Our starting design is a nanobody modelled against a DUF3850 domain-containing protein from an unclassified Cornellvirus.

Target sequence: MQMTRELKIYPEYFYGVVTGVKKAELRRTDDRTFNTGDLLVLHECTDGKYTGQQIAARITDVSDVTQFVGKPMALLSFELCD

Starting nanobody: EVQLVESGGGLVQPGGSLRLSCAASGRTSSIVISGWFRQAPGKGRELVASILSDSGTTYYPDSVEGRFTISRDNAKRMVYLQMNSLRAEDTAVYYCAAIAVGSTLTSEKYWGQGTQVTVSS

Folding the sequences together gives this model.
């Protein structure tokens, strides 16, 4: 079952995603799950306000990294949609 | 592929300080999280510090917060653990660890061989 997830992201990380340098994102999982094949729509947001820019990416891998950060968290690997 | 090699372990008195180093080689630009874990005899491996590659955000368990500091030098491909105010319960093998996202866009975990830290009078 494939889901679309709308996520906020700070401008400095948004830039990395757009340029293809940033291929993974850490997200908390205490009240949500992410699955391979889900669509991420990353909305650039700063100071509580959307800038109007967004980008879509497809999750290619979900890895539980709770042991590395001491709280429920997943590393989402992704590739940009065209 | 990432390879990790720890150094800097040794014998130190209680209250003393020690600095561990982790040299990374291979595709180090793919590393997303770097960390230090430790394992005392008869116990499981536990996190002592981690740092995110892109933001530099750090995480520490309560047992070491305020005493241990993780840092890195990207130019030298090094990750460090500064350990201050050492106690006998800090005695363990310390492992450098990393999570990287490889060319297949999947995450992979890498571990060093470990370095012994002994806190004893």
């Amino acid at each position: 079952m494939q889901m679309t997830r709308e996520l906020k992201i700070y401008p400095e990380y948004f830039y990395g995603v757009v340029t293809g340098v940033k291929k993974a994102e850490l997200r908390r999982t205490d009240d949500r799950t992410f699955n391979t094949g889900d669509l991420l729509v990353l909305h650039e947001c700063t100071d509580g306000k959307y800038t109007g820019q967004q980008i879509a990416a497809r999750i290619t891998d979900v890895s539980d990294v709770t042991q590395f950060v001491g709280k429920p968290m997943a590393l989402l690997s992704f590739e940009l949609c065209d | 592929e990432v390879q990790l090699v720890e150094s800097g372990g040794g014998l130190v008195q209680p209250g003393g300080s020690l600095r561990l180093s982790c040299a990374a080689s291979g595709r180090t630009s793919s590393i997303v999280i770097s960390g230090w874990f430790r394992q005392a005899p008869g116990k499981g491996r536990e996190l002592v510090a981690s740092i995110l590659s892109d933001s530099g955000t750090t995480y520490y368990p309560d047992s070491v917060e305020g005493r241990f500091t993780i840092s890195r030098d990207n130019a030298k491909r090094m990750v460090y653990l500064q350990m201050n105010s050492l106690r006998a319960e800090d005695t363990a093998v310390y492992y450098c660890a990393a999570i990287a996202v490889g060319s297949t866009l999947t995450s992979e975990k890498y571990w060093g061989q470990g370095t012994q830290v002994t806190v004893s009078s």

None of these binders has been made or tested, so every structure and binding effect is a prediction. Residues are numbered sequentially along each chain, not by an antibody scheme.

The nanobody gathers I33, F37, L47, A97 and I99 around F68, which sits in a target helix. Its CDR2 reaches target Y13 and K22, while CDR3 runs along the target strand carrying T60, D61 and S63. Each mutant is made from the best design so far, which we call the template.

Begin with T106N. The binder's T106, in CDR3, rests against target D61. Does predicted binding drop?

Result: Yes, it drops. Asparagine only grazes D61, and binder L105 loses its backbone hydrogen bond to target T60. Threonine's branched shape may help hold this stretch against the target strand.

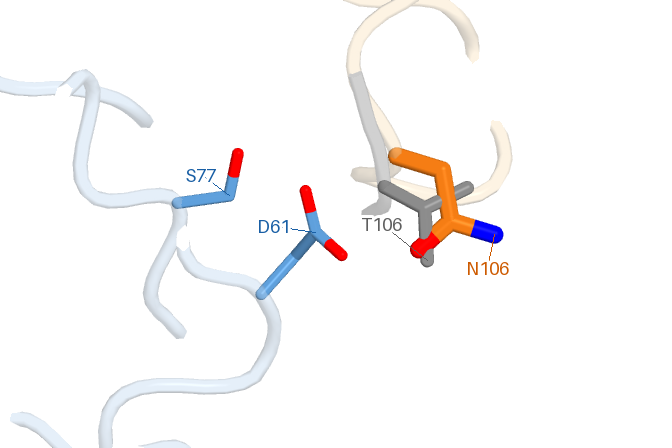
T106N beside target D61 and S77, with the old side chain in gray, the new one in orange and target residues in blue. Here and below, any dashes link polar atoms that lie close in one sampled model; the text goes by what most predictions agree on, which may be fewer bonds.

In CDR2, binder S50 forms a hydrogen bond with the backbone of target F68. Should we expect S50F to leave binding intact, or change it?

Result: Expect a large change for the worse. The mutant cannot be placed reliably on the target, so there are no new contacts to read. Phenylalanine lacks the hydroxyl and is probably too large for this space.

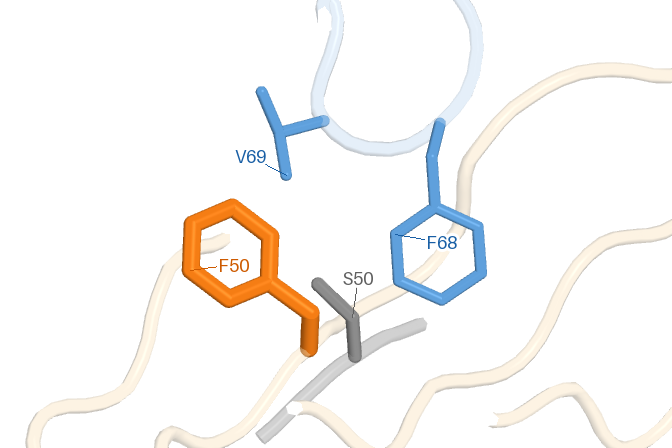
S50F with target F68 and V69.

Now pair V32F in CDR1 with I99T in CDR3. Binder V32 touches target L75, and I99 lies against target V65 and F68. Does the modelled complex tighten or loosen?

Result: It loosens. F32 adds target A24 and L26, but T99 gives up V65. Binder S50 shifts its hydrogen bond to the backbone of target V69, while binder D54 loses a salt bridge to target K22 and L105 its bond to target T60. The nanobody seems to settle differently, though we cannot tell which edit is responsible.

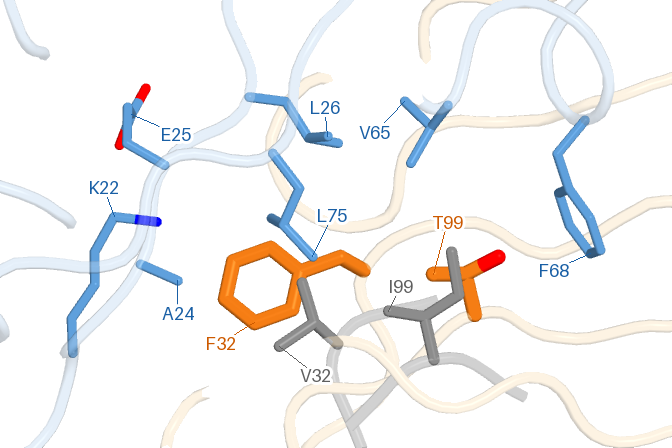
V32F and I99T among target A24, L26, V65, F68 and L75.

The binder's D54, in CDR2, touches target Y13 and pairs with the charge of target K22. What do you predict D54E does to target engagement?

Result: Engagement is predicted to strengthen, and this mutant becomes the template. E54 keeps Y13 and the salt bridge and now also lies against K22, while binder V101 gains contact with target L75. The extra methylene probably lets the acid meet the lysine more comfortably, despite the like charge of nearby target E25.

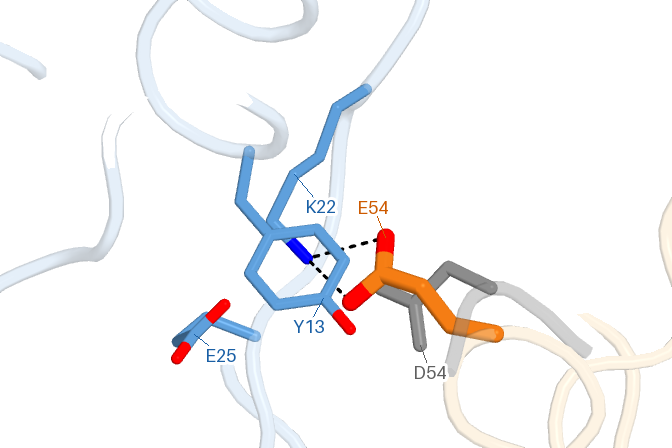
D54E with target Y13, K22 and E25.

Binder Y59 in CDR2 contacts target V69 and K71, and binder K109 in CDR3 touches target F68. Do Y59E and K109R together improve the fit?

Result: No, predicted binding is about the same, and the template stays. E59 trades the ring's packing for a salt bridge with K71. R109 keeps F68 and adds hydrogen bonds to target S63 and the backbone of D64. The new polar contacts may simply offset the lost packing.

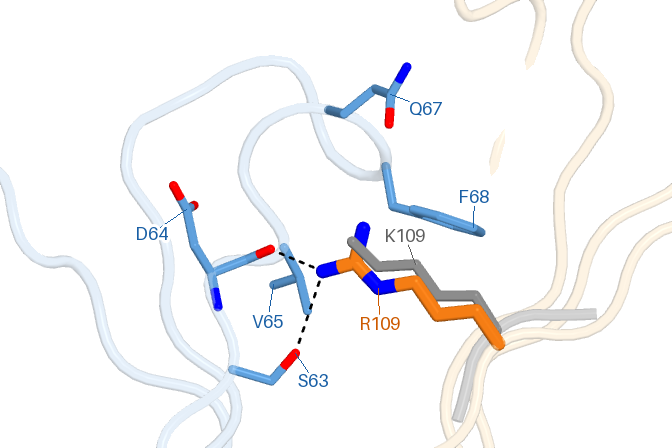
K109R near target S63, D64 and F68.

Return to binder E54, with its packing against target Y13 and K22 and its salt bridge to the latter. Judge E54T: does predicted binding drop?

Result: Yes, steeply. Threonine just brushes Y13 and makes no contact with K22. Any relief from removing a negative charge near target E25 is apparently small beside the loss of reach and charge pairing.

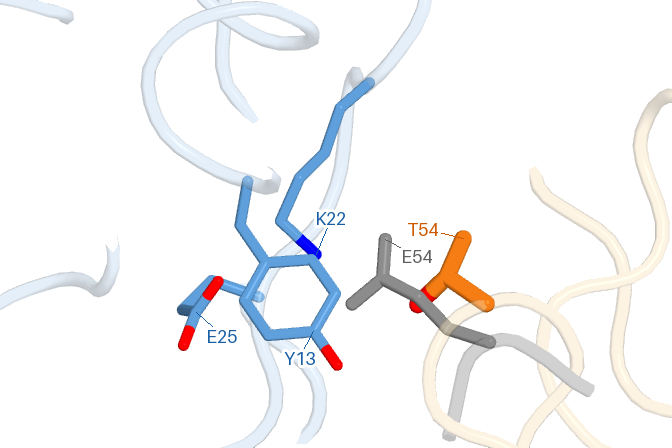
E54T beside target Y13, K22 and E25.

T106V replaces a hydroxyl with a methyl group where the binder meets target D61. Should we expect binding to stay intact, or change?

Result: Expect it to stay roughly intact, so the template keeps threonine. Valine still rests on D61, although binder V101 slips off target L75. Since valine is tolerated and asparagine is not, the branched shape seems to matter more than polarity.

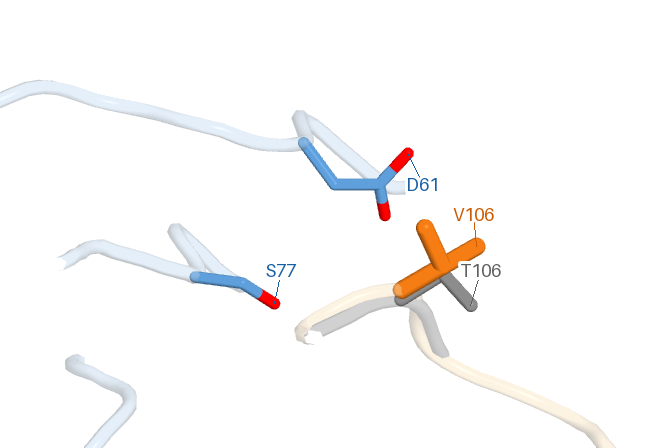
T106V with target D61 and S77.

In CDR3, binder V101 makes a nonpolar contact with target L75. In the model, does V101R tighten or loosen the complex?

Result: It loosens the modelled complex. Arginine leaves L75 for target K23 and A24, and binder L105 loses its own contact with K23. A hydrophobic contact has been exchanged for a positive side chain beside a lysine, probably a poor trade.

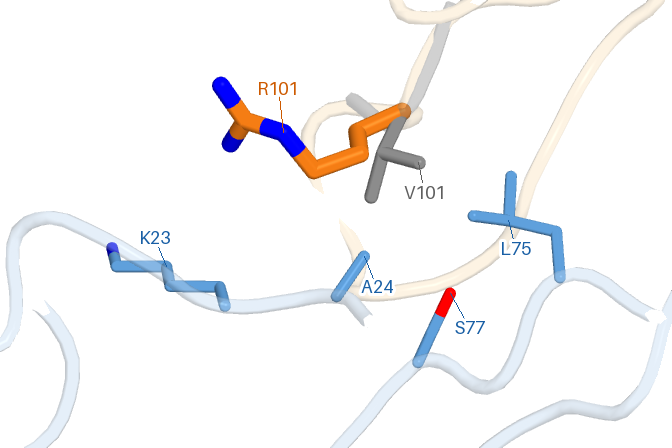
V101R among target K23, A24, L75 and S77.

Take V32T and L105I together. Binder V32 touches target L75, while L105 in CDR3 lies against target K23 and T60 and makes a backbone hydrogen bond to T60. What is your prediction for engagement?

Result: The prediction is weaker engagement. T32 still meets L75, but I105 retains only its packing against T60. Branching closer to the backbone may disturb the loop, though the new hydroxyl beside L75 could share the blame.

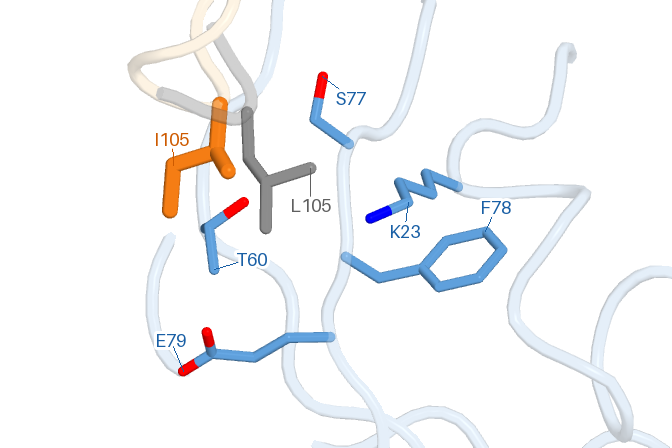
L105I near target K23, T60 and E79.

The binder's I33, in CDR1, nestles among target L26, V65 and F68. Does I33Y improve complementarity?

Result: No, predicted binding is much worse. Tyrosine touches target F68 and V69 and hydrogen-bonds to the F68 backbone, but abandons L26 and V65. Binder S50 loses its bond to that same backbone, and binder A97 loses contact with F68. The large ring probably crowds its neighbours out of position.

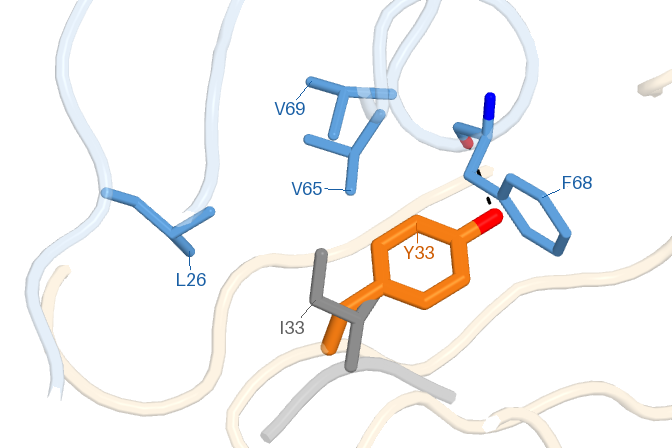
I33Y with target L26, V65, F68 and V69.

Judge Y59L, which puts leucine where the binder's tyrosine touches target V69 and K71. Does computed binding fall?

Result: No, it holds about steady, and the template is unchanged. Leucine keeps V69 and lets go of K71. This suggests that a moderately large nonpolar side chain can do most of the ring's work.

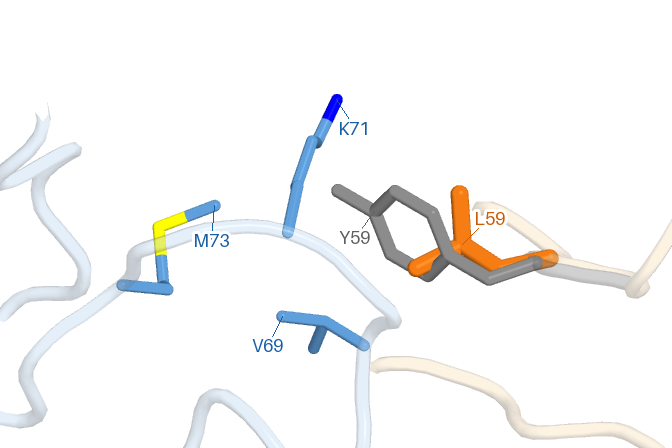
Y59L beside target V69, K71 and M73.

Consider I33F with L105V. Binder I33 contacts target L26, V65 and F68, and binder L105 contacts target K23 and T60, with a backbone bond to the latter. Should we expect the pair to preserve binding, or alter it?

Result: Expect it to be far worse. The model finds no dependable arrangement for the complex, so contacts cannot explain the loss. An aromatic ring at 33 and early branching at 105 both echo earlier setbacks, and either or both could be the cause.

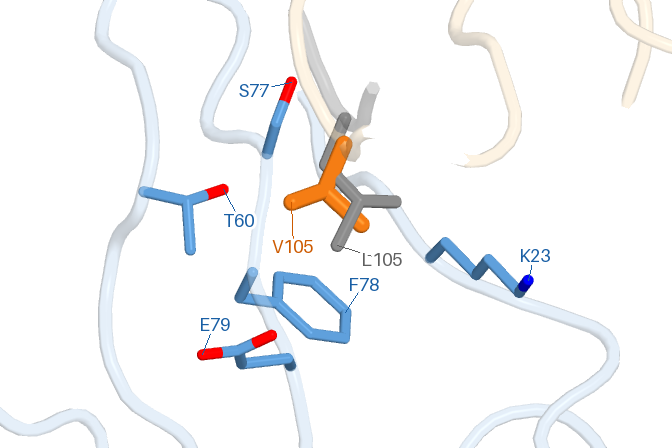
L105V near target K23, T60 and E79.

Y59S places a small polar residue where the binder meets target V69 and K71. Does the modelled complex tighten or loosen?

Result: It loosens. Serine scarcely reaches V69. Leucine is tolerated here, as is glutamate alongside K109R, so the position seems to need enough length to engage at least one of those two target residues.

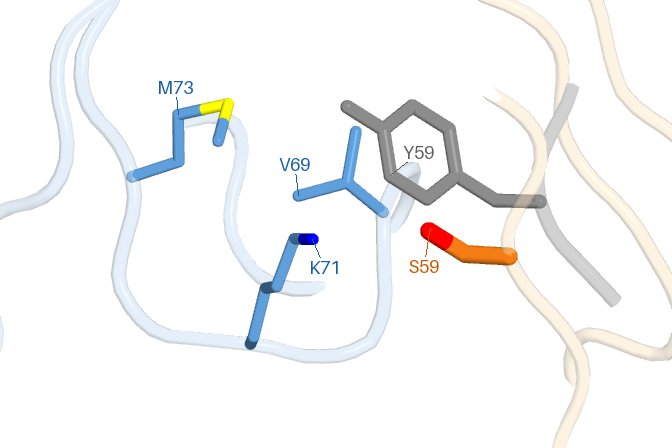
Y59S with target V69, K71 and M73.

In CDR2, binder L52 leans on target L26. What consequence do you predict for L52R?

Result: Stronger predicted engagement, so R52 joins E54 in the template. Arginine keeps L26 and extends to target M73, despite approaching the positive charge of target K71. Binder Y59 moves from K71 to target G70, binder S107 gains a hydrogen bond to target D61, and binder L47 loses target V69. Arginine's long hydrocarbon stem plausibly adds enough packing to outweigh the repulsion.

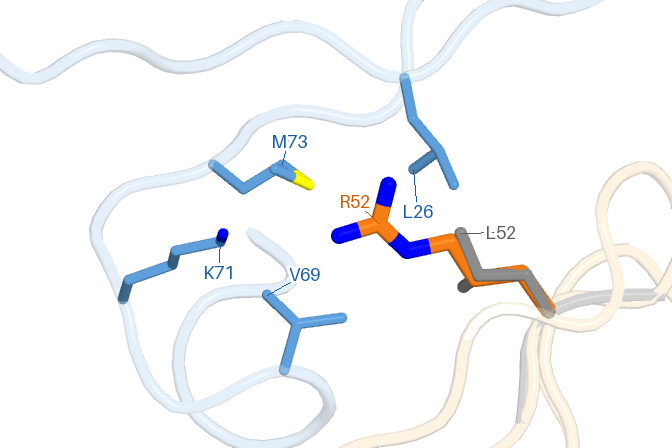
L52R among target L26, V69, K71 and M73.

Now combine V32Y and I33V in CDR1. Binder V32 touches target L75, and I33 touches target L26, V65 and F68. Does the pair improve the fit?

Result: Yes, predicted binding improves, and both edits enter the template. Y32 keeps L75, lies against target A24, and hydrogen-bonds to the target backbone at K23 and A24. V33 gives up V65 but holds L26 and F68. Tyrosine's hydroxyl offers a tempting explanation, but neither edit is tried alone, so the credit belongs to the pair.

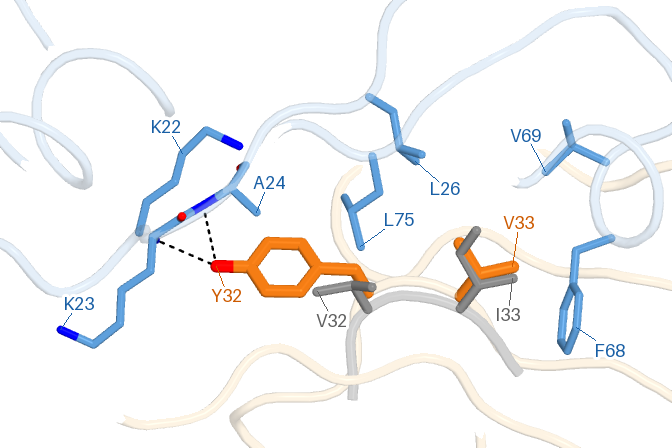
V32Y and I33V with target K23, A24, L26, F68 and L75.

Binder I99 sits against target V65 and F68. Judge I99Y: does predicted binding drop?

Result: Yes, sharply. No trustworthy placement of the nanobody emerges, leaving no contacts to inspect. A reasonable guess is that the closely packed surroundings of F68 cannot accommodate the larger ring.

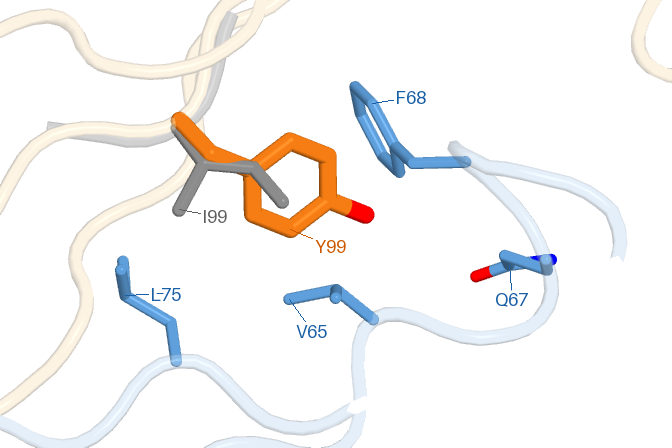
I99Y laid onto the template's pose, with target V65, Q67, F68 and L75.

In the current template, binder V101 touches target A24 and L75. Should we expect V101G to leave binding intact, or change it?

Result: Expect a change for the worse. Glycine only skims target A24, L75 and S77. Binder G102 gains a backbone hydrogen bond to S77, but binder L105 loses target K23, E79 and its bond to T60. Removing the side chain probably costs both packing and loop stiffness.

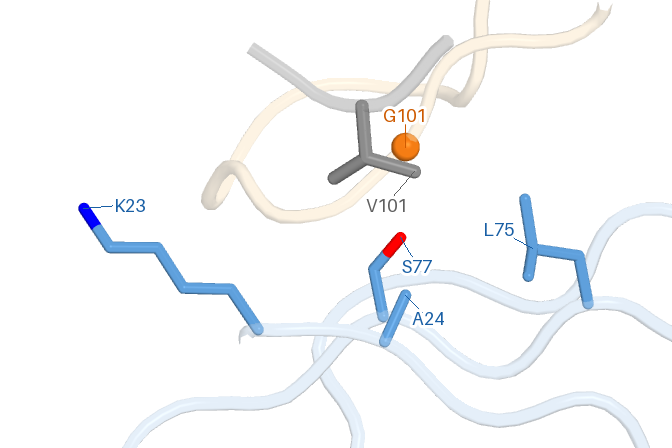
V101G near target K23, A24, L75 and S77.

The best design overall carries V32Y, I33V, L52R and D54E. Its predicted binding is far better than the starting design's, and its interface is modelled with confidence.

Final nanobody: EVQLVESGGGLVQPGGSLRLSCAASGRTSSIYVSGWFRQAPGKGRELVASIRSESGTTYYPDSVEGRFTISRDNAKRMVYLQMNSLRAEDTAVYYCAAIAVGSTLTSEKYWGQGTQVTVSS

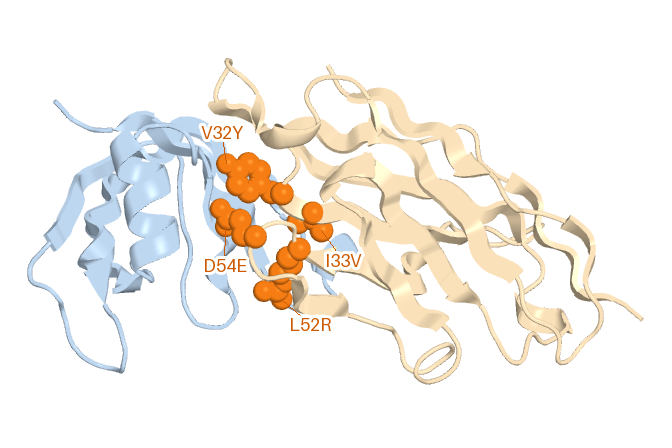
The whole final complex, with the target in pale blue, the binder in pale orange and side chains that differ from the start as orange spheres.

So what does this target want from a binder? The predictions favor a close, largely nonpolar enclosure for target F68, built from binder V33, F37, L47, A97 and I99, with a small serine at 50 bonding to the target backbone. Around that centre they favor reach: glutamate at 54 for target K22, arginine at 52 for target L26 and M73, and tyrosine at 32, paired with valine at 33, for the target backbone at K23 and A24. Binder position 59 is more forgiving, provided its side chain reaches the target.

Along CDR3, they favor valine at 101 against target L75, leucine at 105 and a branched threonine or valine at 106, with binder L105 and S107 keeping their hydrogen bonds to the target strand. They argue against aromatic rings at binder positions 33, 50 and 99, short neutral side chains at 54 and 59, and arginine or glycine at 101.